Engineer: The target is the respiratory-chain NADH dehydrogenase 24 kDa subunit from Bacillota, possibly one domain of it: MKVTVCMGSRCTMMGANQIYDQLEYIANELCGPESELCSSKNLELNISKCLNLCKGENERKAPIVVIDDEIVYNATPQVVSEKVMEALRQDI

The starting minibinder is: SKAAKDAFFKLIMSNMLFGFNFGMAKKAKKIPKRDVKIMKKLTSKQKKTMRKVLVKHKALAEEIAKEAPERMKDALESIDELLKKVDSLPNN

A model of the two together, with the target as the first chain:
Amino acid sequence: MKVTVCMGSRCTMMGANQIYDQLEYIANELCGPESELCSSKNLELNISKCLNLCKGENERKAPIVVIDDEIVYNATPQVVSEKVMEALRQDI
Amino acid sequence: SKAAKDAFFKLIMSNMLFGFNFGMAKKAKKIPKRDVKIMKKLTSKQKKTMRKVLVKHKALAEEIAKEAPERMKDALESIDELLKKVDSLPNN
């Protein structure tokens, strides 16, 4: 599972850092090696250097997070966390 | 058991998202009896995990509250009530 957080100027202004911080918390603490809830073994967390997703017709849709092939517009920590946790879930 | 792990996962997901959804859904004033029942059965490790979730969620809500304090007021109160409940319950 690949998750990319857009860190362009507008996305950062609209809270992209909070989303990234939450995702790191999930990867390192909630879904860490000894977690009973989930596993981050297959999680790849990235930051986008490309800023064009926030321009033109998408200017008002920041912040943007890309989860595999899904583009999440107006992303929040809660929506992104829910999608990621469900994908990383372990039922042991 | 598998059912117990599912209940714990759902409890964590509910409380990781609670503050944000509470602001949108208005007045969730009391901890659901179902959540209290699950919390009474948590192991010491599971309680530690839940505390970490609540602390992280509180920090996020406080950061959002700097720009939207009235929107986060009820969420912060609910998070504090949950932290008190986790601390008051015996370990299993």
């Amino acid at each position: 599972m690949k998750v990319t957080v857009c860190m362009g100027s507008r996305c950062t202004m609209m809270g992209a850092n909070q989303i990234y911080d939450q995702l790191e918390y999930i990867a390192n603490e909630l879904c860490g090696p000894e977690s009973e809830l989930c596993s981050s073994k297959n999680l790849e967390l990235n930051i986008s250097k490309c800023l064009n997703l926030c321009k033109g017709e998408n200017e008002r849709k920041a912040p943007i997070v890309v989860i595999d092939d899904e583009i999440v517009y107006n992303a929040t920590p809660q929506v992104v966390s829910e999608k990621v946790m469900e994908a990383l879930r372990q039922d042991i | 058991s598998k059912a117990a792990k599912d209940a714990f996962f759902k409890l964590i997901m509910s409380n990781m998202l609670f503050g944000f959804n509470f602001g949108m859904a208005k007045k969730a004033k009391k901890i659901p009896k179902r959540d209290v029942k699950i919390m009474k059965k948590l192991t010491s490790k599971q309680k530690k995990t839940m505390r970490k979730v609540l602390v992280k969620h509180k920090a996020l809500a406080e950061e959002i509250a700097k720009e939207a304090p009235e929107r986060m007021k009820d969420a912060l109160e609910s998070i504090d009530e949950l932290l008190k409940k986790v601390d008051s319950l015996p370990n299993n």

Where do they meet?

Analyst: The binder's first helix lies against target Leu37 and the stretch from Glu82 to Ile92. The following loop reaches target Gln78, while the third helix meets target Tyr25, Leu30 and Glu36. These structures and binding effects are model predictions, so experiments could show something different.

Engineer: What happens with phenylalanine 9 to tryptophan and isoleucine 64 to lysine?

Analyst: Phe9 rests against target Leu37, Met85, Glu86 and Arg89; Ile64, in the third helix, has no stable contact. The pair is predicted to boost binding and becomes the parent sequence, the base for further swaps. Trp9 keeps most of that packing and Lys64 stays free, so the larger ring is the likelier cause, though neither swap is isolated.

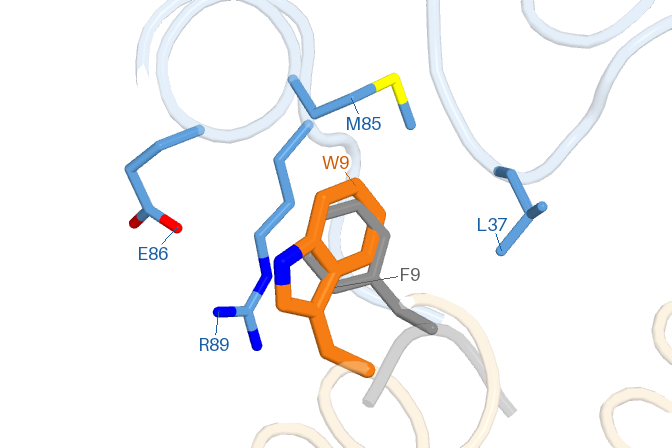
Phenylalanine 9 to tryptophan near target Leu37, Met85 and Arg89, with the old side chain gray, the new orange and target residues blue. Throughout, dashed lines are the polar contacts of just the one model drawn; a bond that most other predictions lack is treated as absent in the text.

Engineer: And lysine 5 to glutamine with phenylalanine 8 to valine?

Analyst: Both first-helix residues touch target Ile92, with Lys5 also meeting Asp91 and Phe8 meeting Leu37. Computed binding goes down. No reliable pose emerges to explain why.

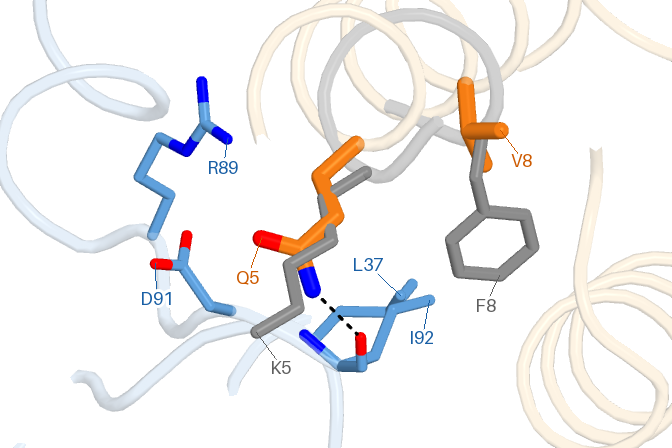
Lysine 5 to glutamine and phenylalanine 8 to valine near target Leu37, Asp91 and Ile92.

Engineer: What about leucine 17 to phenylalanine?

Analyst: This loop leucine only grazes target Gln22 and Ser81. The swap brings a large predicted gain and joins the parent sequence. Phe17 settles against Ser81, and binder Trp9 and His57 gain hydrogen bonds to target Glu86 and Tyr25, respectively. The ring may seat the whole interface better.

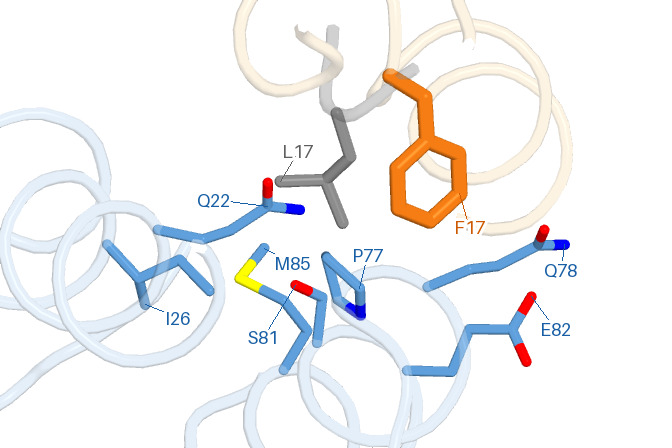
Leucine 17 to phenylalanine near target Gln22 and Ser81.

Engineer: Glutamine 46 to asparagine?

Analyst: From the third helix, Gln46 touches target Ile92 and hydrogen-bonds to its backbone. This step is expected to reduce affinity sharply. The pose becomes uncertain; perhaps the shorter amide cannot reach.

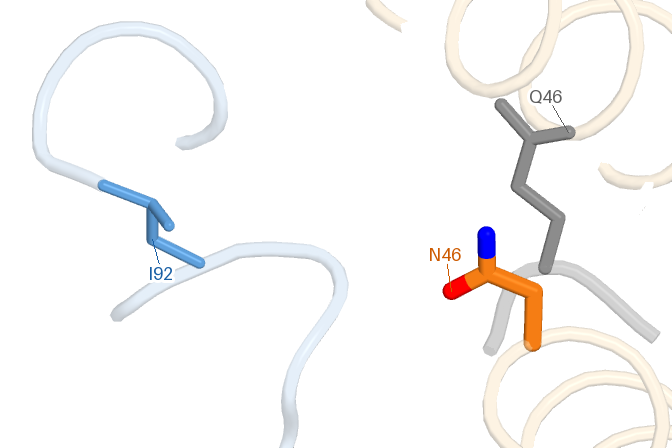
Glutamine 46 to asparagine near target Ile92.

Engineer: How does phenylalanine 17 to leucine fare with lysine 45 to isoleucine?

Analyst: Phe17 contacts target Ser81, and third-helix Lys45 contacts target Ile92. The result is a predicted loss. Leu17 meets target Ile26, Ser81 and Met85, and Ile45 meets Glu36, but binder Met16 leaves Met85. Giving up the ring probably contributes.

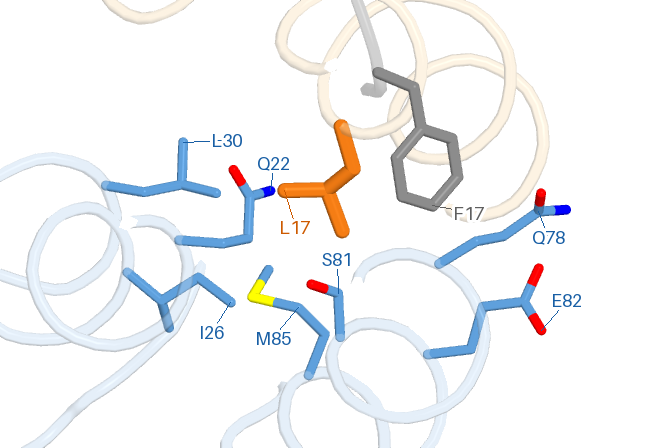
Phenylalanine 17 to leucine near target Ile26, Ser81 and Met85.

Engineer: Lysine 5 to asparagine with methionine 16 to serine?

Analyst: Lys5 lies along target Asp91 and Ile92, while Met16, in the loop, covers target Met85. Computed binding goes down steeply. The binder shifts, Asn5 bonds to the Ile92 backbone, and Ser16 finds no lasting partner. Lost hydrophobic cover may matter, but either swap could be responsible.

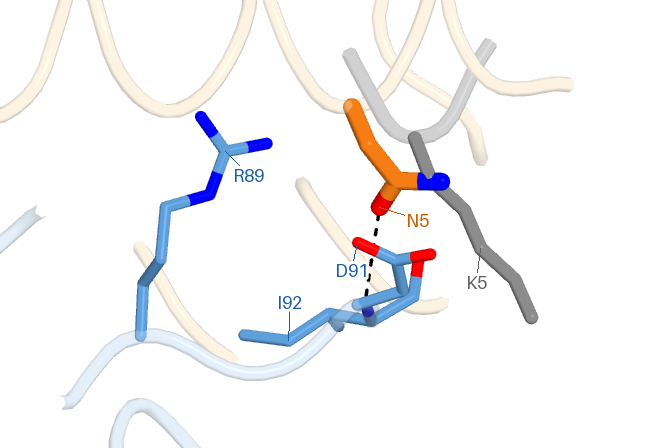
Lysine 5 to asparagine near target Asp91 and Ile92.

Engineer: What does methionine 13 to tyrosine do?

Analyst: Met13, in the first helix, nestles against target Glu82 and Met85. The swap is predicted to be strongly deleterious. Tyr13 keeps those partners and hydrogen-bonds to target Glu86, but binder Trp9 loses its own bond there, suggesting that the bulky ring disturbs its neighbors.

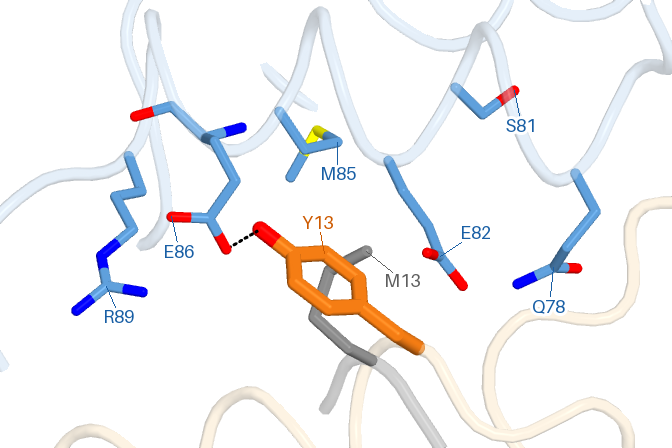
Methionine 13 to tyrosine near target Glu82, Met85 and Glu86.

Engineer: And phenylalanine 8 to isoleucine?

Analyst: Phe8 leans on target Ile92. The predicted loss is large, and the binder cannot be placed with confidence. As with valine, a branched side chain may substitute poorly for a flat ring.

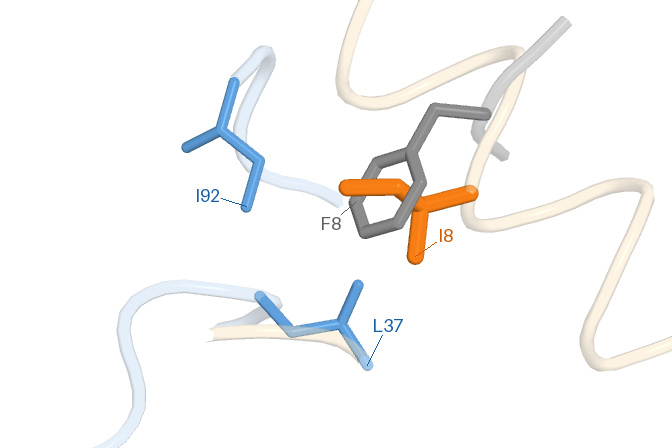
Phenylalanine 8 to isoleucine, overlaid on the earlier pose, near target Leu37 and Ile92.

Engineer: Methionine 13 to valine?

Analyst: Met13 spans target Glu82 and Met85, and this swap is predicted to diminish binding greatly. Val13 merely brushes Glu82, apparently too short to fill the space.

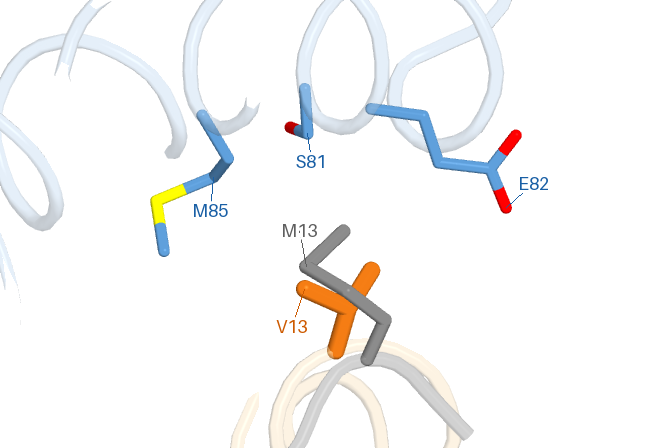
Methionine 13 to valine near target Glu82 and Met85.

Engineer: What about tryptophan 9 to tyrosine with phenylalanine 20 to leucine?

Analyst: Trp9 contacts target Leu37, Met85 and Arg89 and bonds to Glu86; the loop's Phe20 touches target Gln22. Computed binding goes down markedly. Tyr9 bonds to the target backbone but leaves Leu37, and Leu20 moves to target Tyr25. Reduced aromatic surface at either position could explain it.

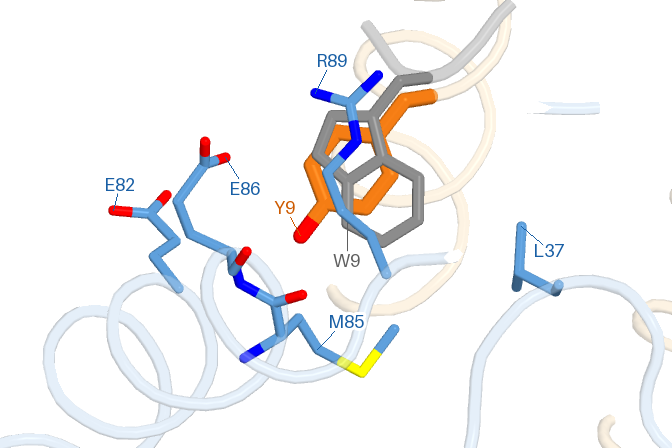
Tryptophan 9 to tyrosine near target Leu37, Met85, Glu86 and Arg89.

Engineer: Suppose phenylalanine 17 to leucine comes with lysine 45 to histidine?

Analyst: The old residues touch target Ser81 and Ile92, respectively. This pair is expected to reduce affinity substantially. His45 bonds to target Glu36, but Leu17 again meets target Met85 as binder Met16 loses it, hinting that leucine rearranges the loop unfavorably. Histidine's share is unclear.

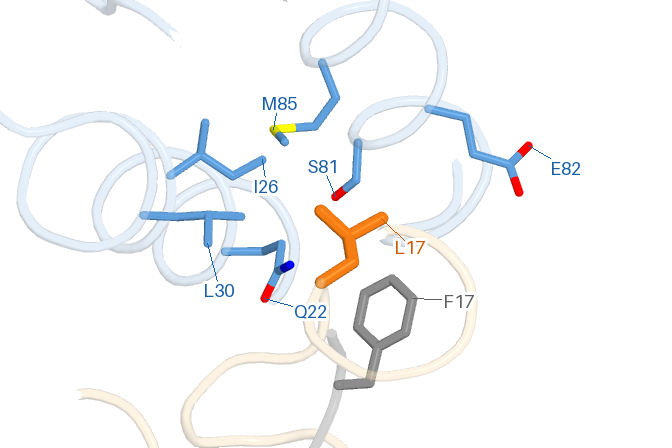
Phenylalanine 17 to leucine near target Ile26, Ser81 and Met85, with the old binder overlaid on the new pose.

Engineer: Methionine 13 to lysine?

Analyst: Met13's partners are still target Glu82 and Met85. A large predicted loss follows. Lys13 forms a salt bridge with target Glu86, which seemingly cannot repay the lost nonpolar packing.

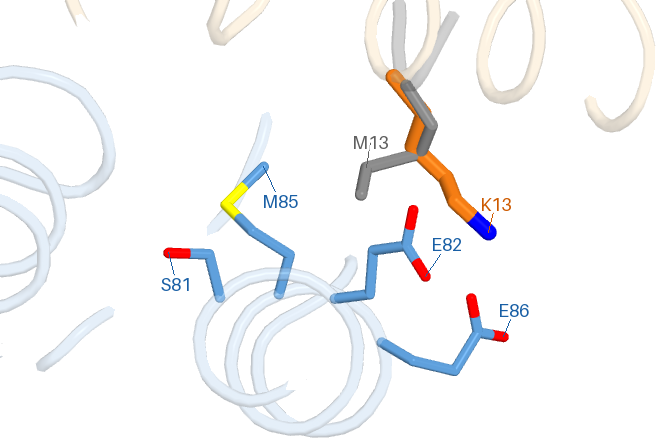
Methionine 13 to lysine near target Glu82, Met85 and Glu86.

Engineer: And lysine 5 to histidine?

Analyst: Lys5 sits against target Asp91 and Ile92. The swap is predicted to diminish binding severely. His5 keeps both and adds a bond to the Ile92 backbone, so local contacts don't explain it. Elsewhere, binder Met16 loses target Met85, and binder His57 loses its bond to Tyr25.

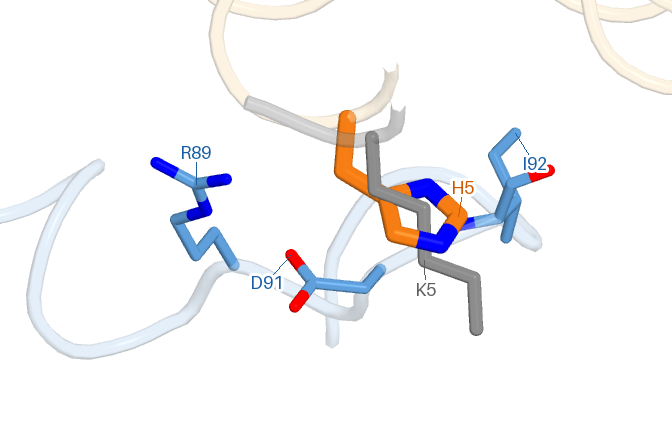
Lysine 5 to histidine near target Asp91 and Ile92.

Engineer: Tryptophan 9 to methionine with threonine 49 to tryptophan?

Analyst: Trp9 engages target Leu37, Met85, Glu86 and Arg89, and third-helix Thr49 touches target Leu37 and Ile92. The step is predicted to be highly deleterious. Without a dependable pose, a gap at 9 and crowding at 49 are only guesses.

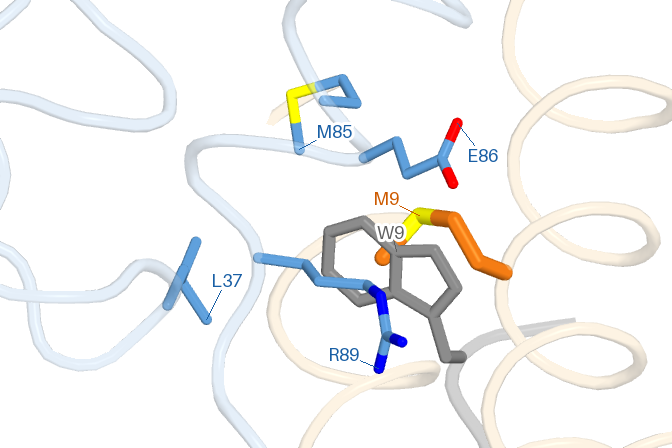
Tryptophan 9 to methionine near target Leu37, Met85, Glu86 and Arg89.

Engineer: Asparagine 21 to tyrosine with leucine 60 to arginine?

Analyst: The loop's Asn21 hardly reaches target Gln22, and third-helix Leu60 rests on target Tyr25. Computed binding goes up, and both swaps enter the parent sequence. Tyr21 covers target Gln18, Asp21, Gln22 and Pro77, hydrogen-bonding to Asp21 and Gln22. Arg60 keeps Tyr25, bonds to Gln22 and forms a salt bridge with Asp21. Longer side chains with polar tips seem to suit this patch, though the credit cannot be divided.

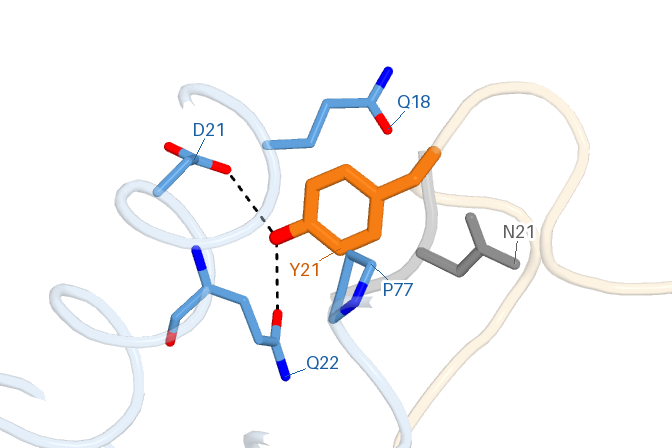
Asparagine 21 to tyrosine near target Gln18, Asp21, Gln22 and Pro77, with the old binder overlaid on the new pose.

Engineer: What about tryptophan 9 to tyrosine alone?

Analyst: Trp9 still contacts target Leu37, Met85 and Arg89 and bonds to Glu86. The predicted loss is large. Tyr9 keeps the packing but bonds to the target backbone instead, while binder Met16 and Phe17 shed contacts. The indole's shape and hydrogen bond probably position the binder better.

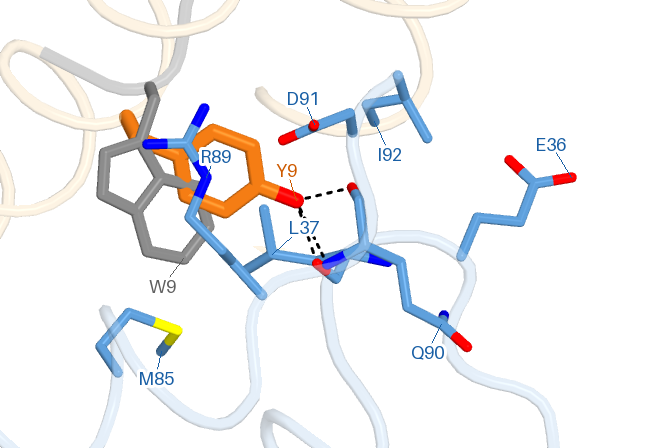
Tryptophan 9 to tyrosine near target Leu37, Met85, Arg89 and Gln90.

Engineer: Isoleucine 12 to phenylalanine?

Analyst: Ile12, in the first helix, touches target Leu37. The swap is expected to reduce affinity greatly. Phe12 also reaches target Met85, which binder Met16 loses, so the ring may displace the loop.

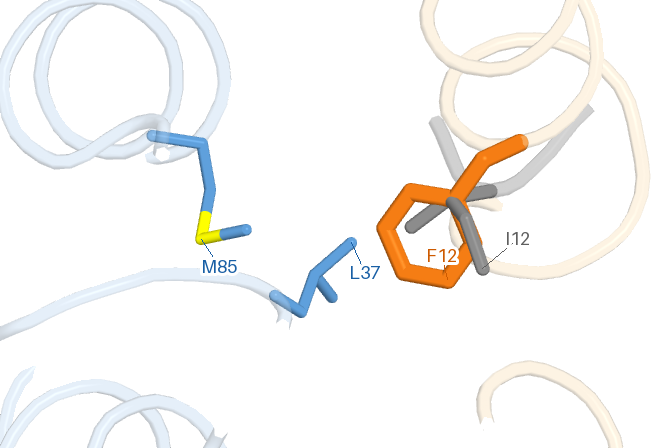
Isoleucine 12 to phenylalanine near target Leu37 and Met85.

Engineer: And tyrosine 21 to histidine with glutamine 46 to tyrosine?

Analyst: Tyr21 bonds to target Asp21 and Gln22, and Gln46 to the backbone of target Ile92. Computed binding goes down sharply, leaving no trustworthy pose. Disrupted hydrogen bonds at either site could be the cause.

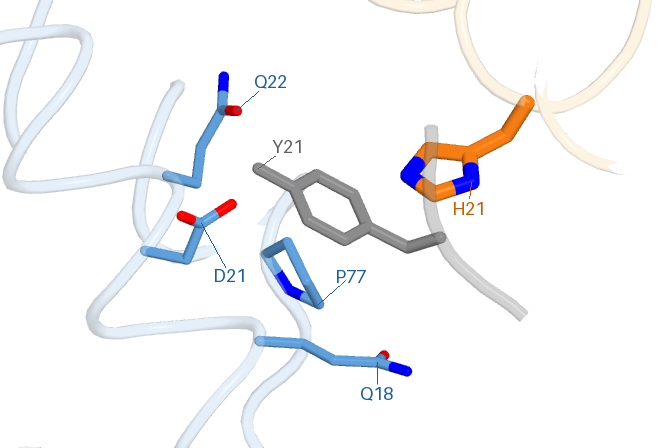
Tyrosine 21 to histidine, overlaid on the earlier pose, near target Asp21 and Gln22.

Engineer: Which design ranks highest overall?

Analyst: The one carrying Trp9, Phe17, Tyr21, Arg60 and Lys64, a large predicted gain over the start with a confidently modelled interface: SKAAKDAFWKLIMSNMFFGFYFGMAKKAKKIPKRDVKIMKKLTSKQKKTMRKVLVKHKARAEEKAKEAPERMKDALESIDELLKKVDSLPNN

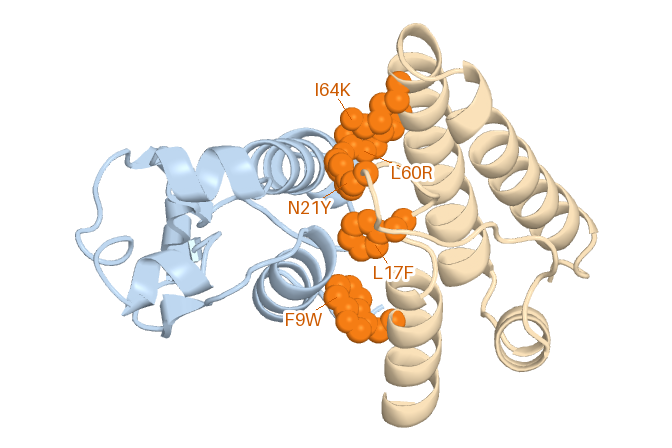
The final complex, with the target pale blue, the binder pale orange and side chains that differ from the start as orange spheres.

Engineer: So what does this target want from a binder?

Analyst: The predictions favor a closely fitted hydrophobic face over target Leu37, Met85 and Ile92: rings at binder Phe8 and Trp9, compact Ile12, and flexible Met13 and Met16. They also favor an aromatic Phe17 against target Ser81, and long, polar Lys5 and Gln46 at the target's tail. Around target Asp21 and Gln22, they favor hydrogen-bond donors and positive charge, supplied together by Tyr21, Arg60 and Lys64, which now also forms a salt bridge with Asp21.

They disfavor shrinking the rings at 8, 9 and 17, shortening Gln46, enlarging Ile12, or making position 13 short, aromatic or charged. An added hydrogen bond or salt bridge can accompany a predicted loss, especially when existing contacts give way.